Student: How does a binder satisfy both an exposed strand edge, which needs backbone hydrogen bonds, and greasy helical surfaces bordered by charges? That is the problem posed by this HK97 gp10 family phage protein from Oscillospiraceae.

The target is: MSETIPVDGLADAISETLRQYSDDVMDGIKKAEDITAKECKGNLTAASPVGATGKYQKGWKVTVTANTPLKKYTVIHNRQAGLTHLLENGHATRNGGRARAFPHIKPNEEKANAAFETRVEEIIRNGH

The starting 81-residue minibinder is: KKKKKYLLIFLNDEDGVFGVIAVKVEVDDDDDDEDDEEEVKKAVEKAEKDEEVKKKLEEAAKLGKKFKKLLAELAAKKLKQ

This is the structural model for those sequences.
């Protein structure tokens, strides 16, 4: 159902083949997204500071917030949501104590990006 | 009254945006330290409209352009078969 683009009538078979190929790649990328998100959760758990309760370290969750034929968004978040920013960027105490940043989110964002990129490229090259 | 939290969002959409971004989202603090699925969805919807997040998405789209080009090349190769 193209908008009057002349190639539609000429390229219908080509367009369908490209659509099928793209659907297979998209399904593979969605699976890679799940694998990478689970891996990233594990890496965040391992890199997280451990407090007296361990709730932050154990608090990482993976939630799929969108999954349509054309889109998949997966979110990693922590049950101790307020601590994510404070621990990553540091927190000044009332008496001018140490503002300790403990970077664990940004390094794992970078690691997850690299892993996701590698997996997506392989899927595209293999067609699935 | 207000606090920020980080979310890591894995992106994969029809515009070819592929990547992982950590975003800061301003939320009503506080007395519920746990996110539930519905609050996470609302936070993502808010983040998608945030201009700073849109800029991060533009950077992530560089990877998508690379992959779209690669996909087109390999799809054309498949059609020759």
């Amino acid at each position: 159902m193209s908008e009057t683009i002349p190639v539609d009538g000429l390229a219908d078979a080509i367009s369908e083949t490209l659509r099928q190929y793209s659907d297979d790649v998209m399904d593979g990328i969605k699976k890679a997204e799940d694998i990478t998100a689970k891996e990233c959760k594990g890496n965040l758990t391992a890199a997280s500071p451990v407090g007296a309760t361990g709730k932050y370290q154990k608090g990482w969750k993976v939630t799929v917030t969108a999954n349509t034929p054309l889109k998949k968004y997966t979110v990693i978040h922590n049950r101790q949501a307020g601590l994510t920013h404070l621990l990553e960027n540091g927190h000044a105490t009332r008496n001018g104590g140490r503002a300790r940043a403990f970077p664990h989110i940004k390094p794992n964002e970078e690691k997850a990006n690299a892993a996701f990129e590698t997996r997506v490229e392989e899927i595209i090259r293999n067609g699935h | 009254k207000k606090k920020k939290k980080y979310l890591l969002i894995f992106l994969n959409d029809e515009d070819g945006v592929f990547g992982v971004i950590a975003v800061k989202v301003e939320v009503d603090d506080d007395d519920d330290d746990e996110d539930d699925e519905e609050e996470v969805k609302k936070a993502v919807e808010k983040a998608e409209k945030d201009e700073e997040v849109k800029k991060k998405l533009e950077e992530a789209a560089k990877l998508g352009k690379k992959f779209k080009k690669l996909l087109a090349e390999l799809a054309a190769k498949k059609l020759k078969q």

Tutor: The binder pairs its first strand with that edge, while its second strand and second helix lie against the target's helices. All structures and binding outcomes here are computed predictions, not measurements.

Student: Binder Val20, in the second strand, sits against target Ala112, Asn113 and Phe116. Does V20K gain or lose affinity?

Tutor: It loses a great deal of predicted affinity. Lysine touches target Glu109 and Asn113 but gives up Ala112, Phe116 and a backbone hydrogen bond to Asn113. A long, charged side chain probably suits this largely nonpolar spot poorly.

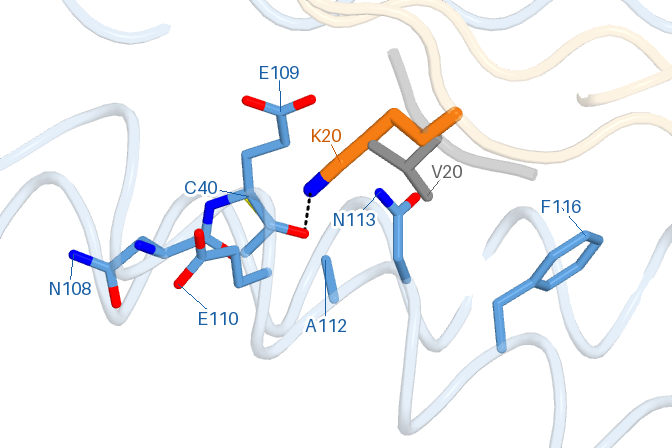
V20K near target Ala112, Asn113 and Phe116, with the old side chain gray, the new one orange and target residues blue. Here and below, any dashes link polar atoms that lie close in one sampled model; the text goes by what most predictions agree on, which may be fewer bonds.

Student: Binder Leu74, in the second helix, touches target Ile124 and Arg125. Does L74M weaken the interaction?

Tutor: No, the modelled interaction tightens, and this becomes the working design. Methionine keeps both contacts and adds target Tyr21, perhaps because its longer, flexible chain can bridge the two helices.

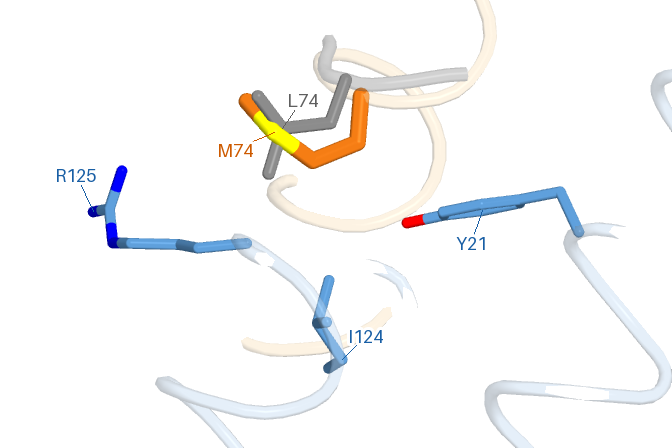
L74M with target Tyr21, Ile124 and Arg125.

Student: Binder Phe18 rests on target Ile29, while binder Leu57 has no lasting target contact. With F18I and L57M, is binding tightened or loosened?

Tutor: Tightened, by prediction, so both are carried forward. Ile18 settles against target Phe116 and Val120, and Met57 grazes target Tyr73. Isoleucine may suit the second strand and this hydrophobic patch, though neither mutation is tested alone.

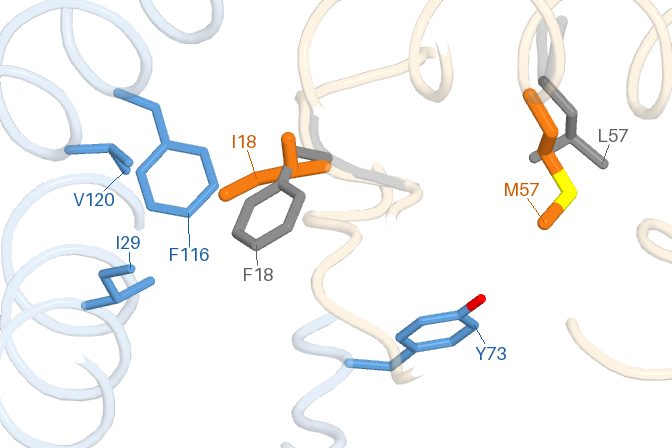
F18I and L57M with target Ile29, Tyr73, Phe116 and Val120.

Student: Binder Leu8 pairs backbones with target Ile76 and touches Ile105 and Glu109; binder Met74 meets target Ile124 and Arg125. Suppose I say L8I with M74K impairs recognition. True?

Tutor: True, predicted recognition is impaired. Ile8 keeps the pairing but shifts toward target Cys40 and Leu44, while Lys74 leaves target Ile124 and Arg125 for Tyr21. Either change in packing could be responsible.

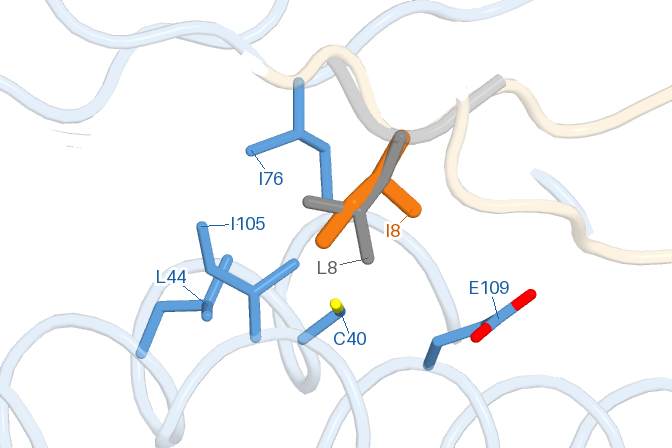
L8I with target Cys40, Leu44, Ile76 and Ile105.

Student: Binder Lys1 and Val53 make no consistent target contact, and Leu71 lies against target Tyr21, Val25 and Ile124. Are K1G, V53T and L71M bad news for binding?

Tutor: No, predicted binding rises, and all three join the working design. Met71 keeps the same partners, and binder Lys66 loses its salt bridge to target Glu121, so the contacts don't explain the gain.

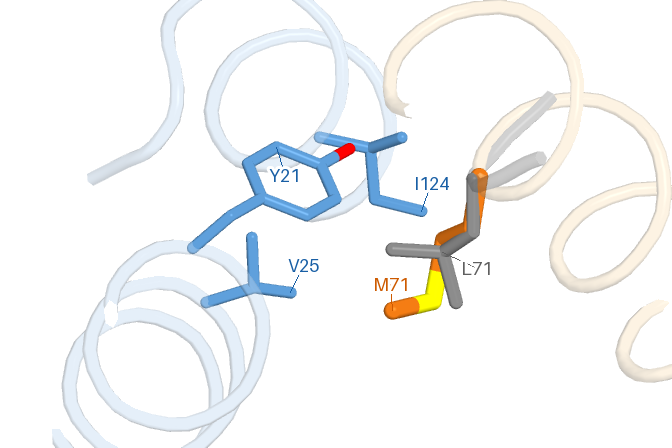
L71M with target Tyr21, Val25 and Ile124.

Student: Binder Ile18 touches target Phe116 and Val120; Phe67 covers target Glu117, Val120, Glu121 and Ile124; Leu79 meets target Ile14 and Leu18. Do I18T, F67V and L79I sacrifice binding strength?

Tutor: Yes, computed strength falls. Thr18 only brushes target Phe116, Val67 misses both glutamates, and Ile79 keeps its partners. Reduced hydrophobic coverage of that target helix is a plausible cause.

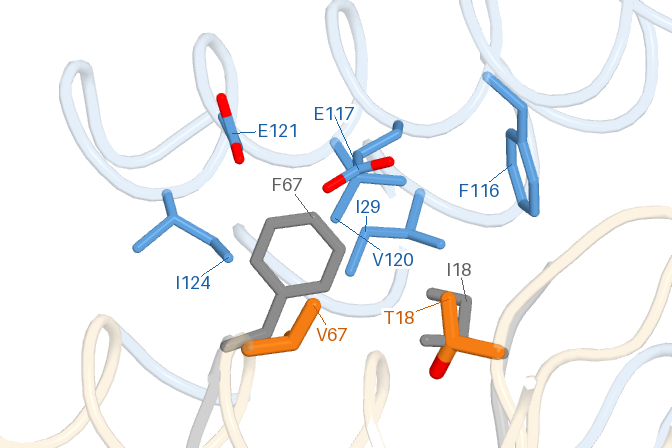
F67V and I18T with target Phe116, Glu117, Val120 and Ile124.

Student: Binder Tyr6 touches target Thr84, His85, Glu88 and Ile105 and hydrogen-bonds to Asn89. Does Y6M gain or lose affinity when combined with M71A and L79A, which trim side chains facing target Val25 and Leu18, respectively?

Tutor: Neither, as predicted affinity stays about level, and the working design stands. Met6 loses the bond to target Asn89 but keeps the rest, and both alanines make only faint contact. These positions seem tolerant, unless opposing effects cancel.

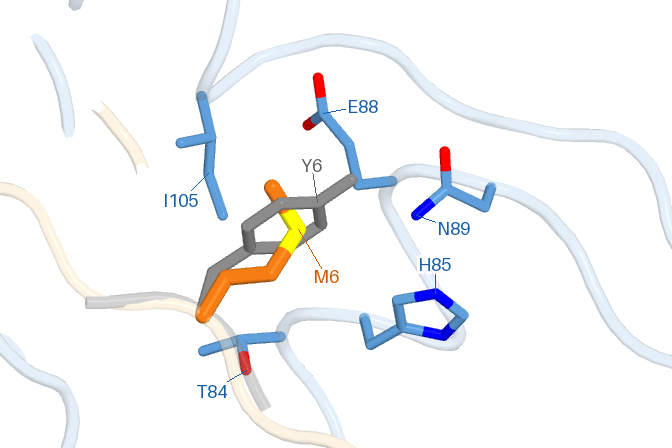
Y6M with target Thr84, His85, Glu88 and Asn89.

Student: Binder Ala75 just grazes target Leu18. Does A75T weaken the interaction?

Tutor: No, the modelled interaction is essentially unaffected, and alanine stays. Threonine meets target Leu18 more fully, but binder Met74 loses target Tyr21, possibly an even trade.

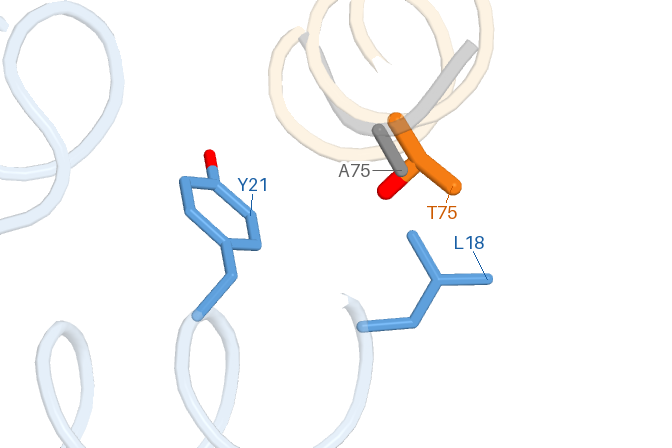
A75T with target Leu18 and Tyr21.

Student: Binder Asn12 pairs backbones with target Lys72, and Glu37, in the binder's first helix, touches target Thr63. Do N12F and E37D tighten or loosen binding?

Tutor: Seemingly neither, in the prediction, so they aren't kept. Phe12 retains the pairing and adds target Met26, Ile29 and Lys30, while Asp37 keeps its partner. Binder Asp35 loses a salt bridge to target Arg79, which may offset the extra packing.

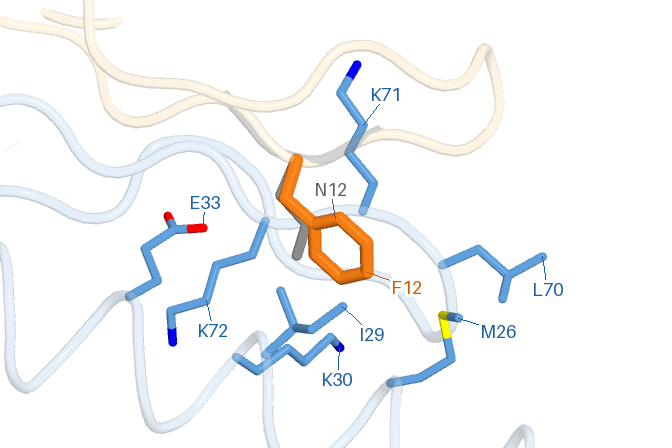
N12F with target Met26, Ile29, Lys30 and Lys72.

Student: Binder Val20 still sits on target Ala112, Asn113 and Phe116, and Met74 on target Tyr21, Ile124 and Arg125. Is it true that V20W with M74Q impairs recognition?

Tutor: True, predicted recognition is severely impaired. Gln74 keeps its partners, but Trp20 leaves target Phe116 and reaches Thr36 and Ala37, which binder Phe10 loses. The bulky indole probably competes with Phe10 for space, although glutamine may contribute to the loss.

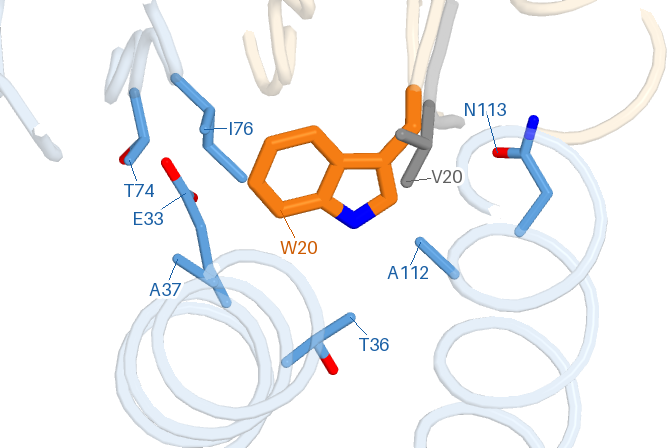
V20W with target Thr36, Ala37, Thr74 and Ile76.

Student: Binder Leu8 lies among target Leu44, Ile76, Ile105 and Glu109; Gly19 skims target Asn113 and Phe116; Phe67 covers the helix around target Val120. Are L8K, G19Y and F67R bad news?

Tutor: Yes, predicted binding suffers badly. Lys8 loses target Leu44 and Ile105, Tyr19 finds no stable partner, and Arg67 forms no salt bridge with the nearby glutamates. Placing charges on hydrophobic patches is probably costly, but the effects can't be separated.

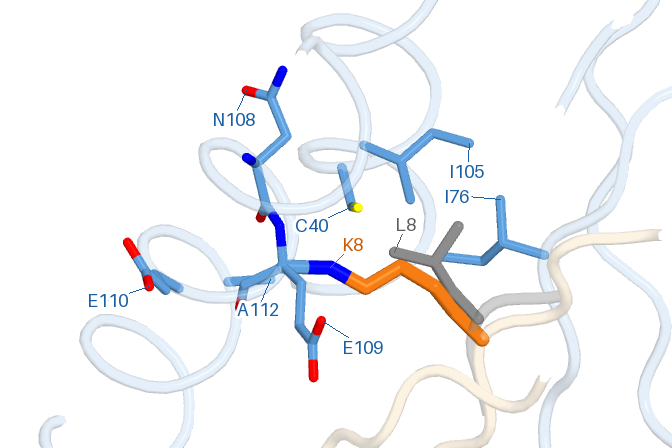
L8K with target Ile76, Ile105 and Glu109.

Student: Binder Leu11 rests on target Tyr73, Gly19 skims target Asn113 and Phe116, and Ile21 brushes target Glu109. Do L11M, G19V and I21Y sacrifice strength?

Tutor: Yes, much of the computed strength goes. All three keep similar contacts, but binder Asp13 loses target Lys71 and Tyr73, including a hydrogen bond. The new side chains may shift the strands; their own contacts don't explain the drop.

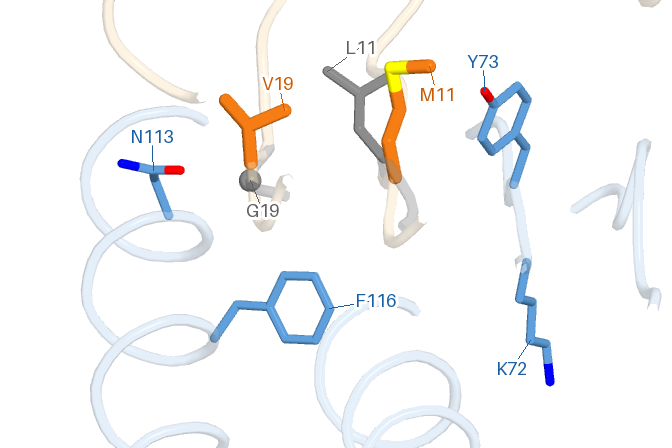
L11M and G19V with target Tyr73, Asn113 and Phe116.

Student: With binder Leu11 on target Tyr73, Ile21 near target Glu109, and Leu79 on target Ile14 and Leu18, does the L11F, I21V and L79A variant gain or lose affinity?

Tutor: It loses predicted affinity heavily. Phe11 and Val21 keep their partners, while Ala79 barely reaches its own. An earlier variant tolerates L79A, so the contacts offer no clear explanation.

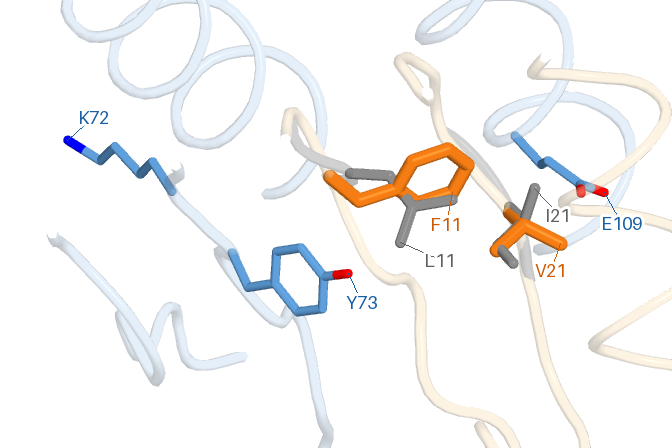
L11F and I21V with target Lys72, Tyr73 and Glu109.

Student: Does V20P, replacing the valine against target Ala112, Asn113 and Phe116, weaken the interaction?

Tutor: Yes, the modelled interaction weakens. Proline keeps the backbone bond to target Asn113 but loses Phe116, and binder Ile18 slips off its patch. Considering lysine and tryptophan too, this position seems to need a compact, nonpolar residue that favors a strand.

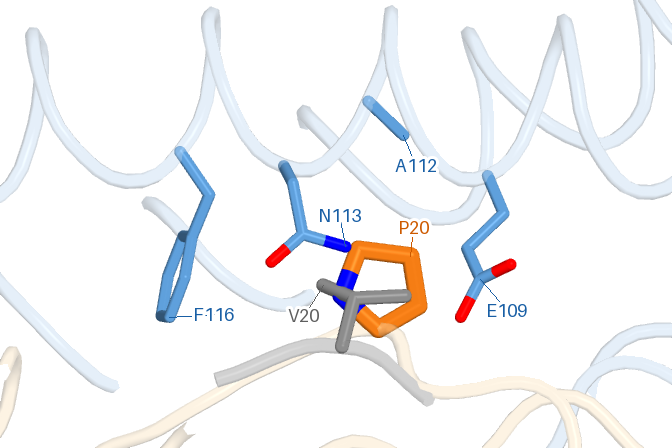
V20P with target Ala112, Asn113 and Phe116.

Student: Binder Gly19 lies near target Asn113 and Phe116, Lys56 forms a salt bridge with target Glu109, and Leu79 touches target Ile14 and Leu18. With G19K, K56L and L79I, is binding tightened or loosened?

Tutor: Loosened, going by the prediction. Lys19 gains a salt bridge to target Glu117, Leu56 loses the old one, and Ile79 keeps its partners. Binder Asp13 also lets go of target Lys71 and Tyr73, so the losses may outweigh the new charge pair.

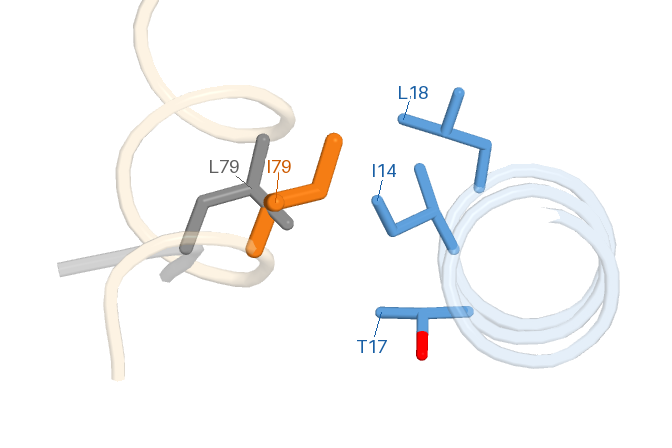
L79I with target Ile14, Thr17 and Leu18.

Student: Take L11F alone, changing the leucine on target Tyr73. Would it be true to say recognition is impaired?

Tutor: True, predicted recognition declines. Phenylalanine still touches target Tyr73, so the cause is unclear, though a rigid ring may fit less well. The drop is smaller than with I21V and L79A alongside, suggesting that one or both add to that variant's loss.

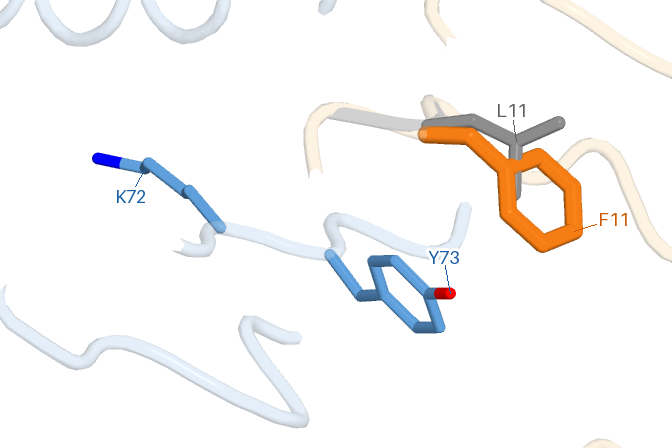
L11F with target Lys72 and Tyr73.

Student: Binder Ala22 makes a backbone hydrogen bond to target Glu109, and Phe67 spans target Glu117, Val120, Glu121 and Ile124. Do A22H and F67E sacrifice strength?

Tutor: Yes, computed strength falls sharply. His22 still hydrogen-bonds to target Glu109, but binder Lys56 loses its salt bridge there, and Glu67 sits close to target Glu117. Charge repulsion and the missing aromatic ring are likely contributors, though histidine may matter too.

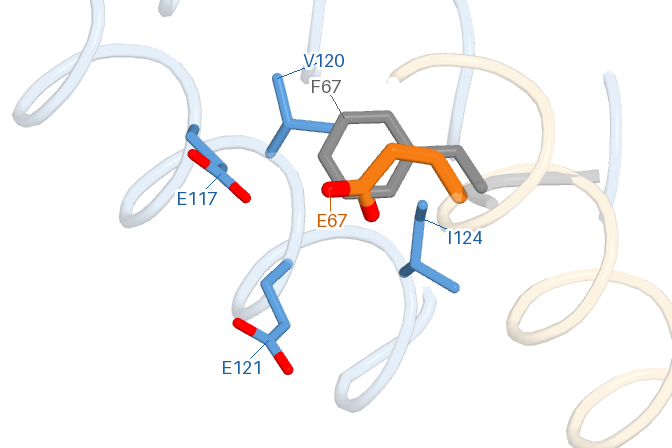
F67E with target Glu117, Val120, Glu121 and Ile124.

Student: Which design comes out best overall?

Tutor: The working design carrying K1G, F18I, V53T, L57M, L71M and L74M. It is predicted to bind far better than the start, with a confidently modelled interface.

Its sequence is: GKKKKYLLIFLNDEDGVIGVIAVKVEVDDDDDDEDDEEEVKKAVEKAEKDEETKKKMEEAAKLGKKFKKLMAEMAAKKLKQ

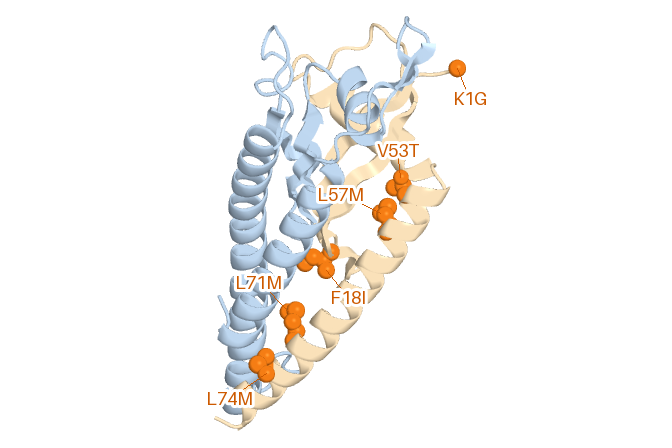
The final complex, with the target pale blue, the binder pale orange and side chains that differ from the start as orange spheres.

Student: So what does this target want from a binder?

Tutor: The predictions favor a strand paired with target Lys72, Thr74 and Ile76, with binder Leu8 and Phe10 supplying hydrophobic packing. Beside target Tyr73, they prefer leucine to phenylalanine at binder position 11, and several weaker variants lose the hydrogen bond from binder Asp13.

Against the target helix bearing Phe116 and Val120, they favor branched, nonpolar binder residues Ile18 and Val20, along with aromatic Phe67. Binder Met74 bridges target Tyr21 and Ile124 alongside Met71, and binder Lys56 complements target Glu109.

They argue against charge, bulk or proline at binder position 20. Less certainly, since the evidence comes from combined mutations, they also discourage charges at binder positions 8, 67 and 74, and replacing Gly19.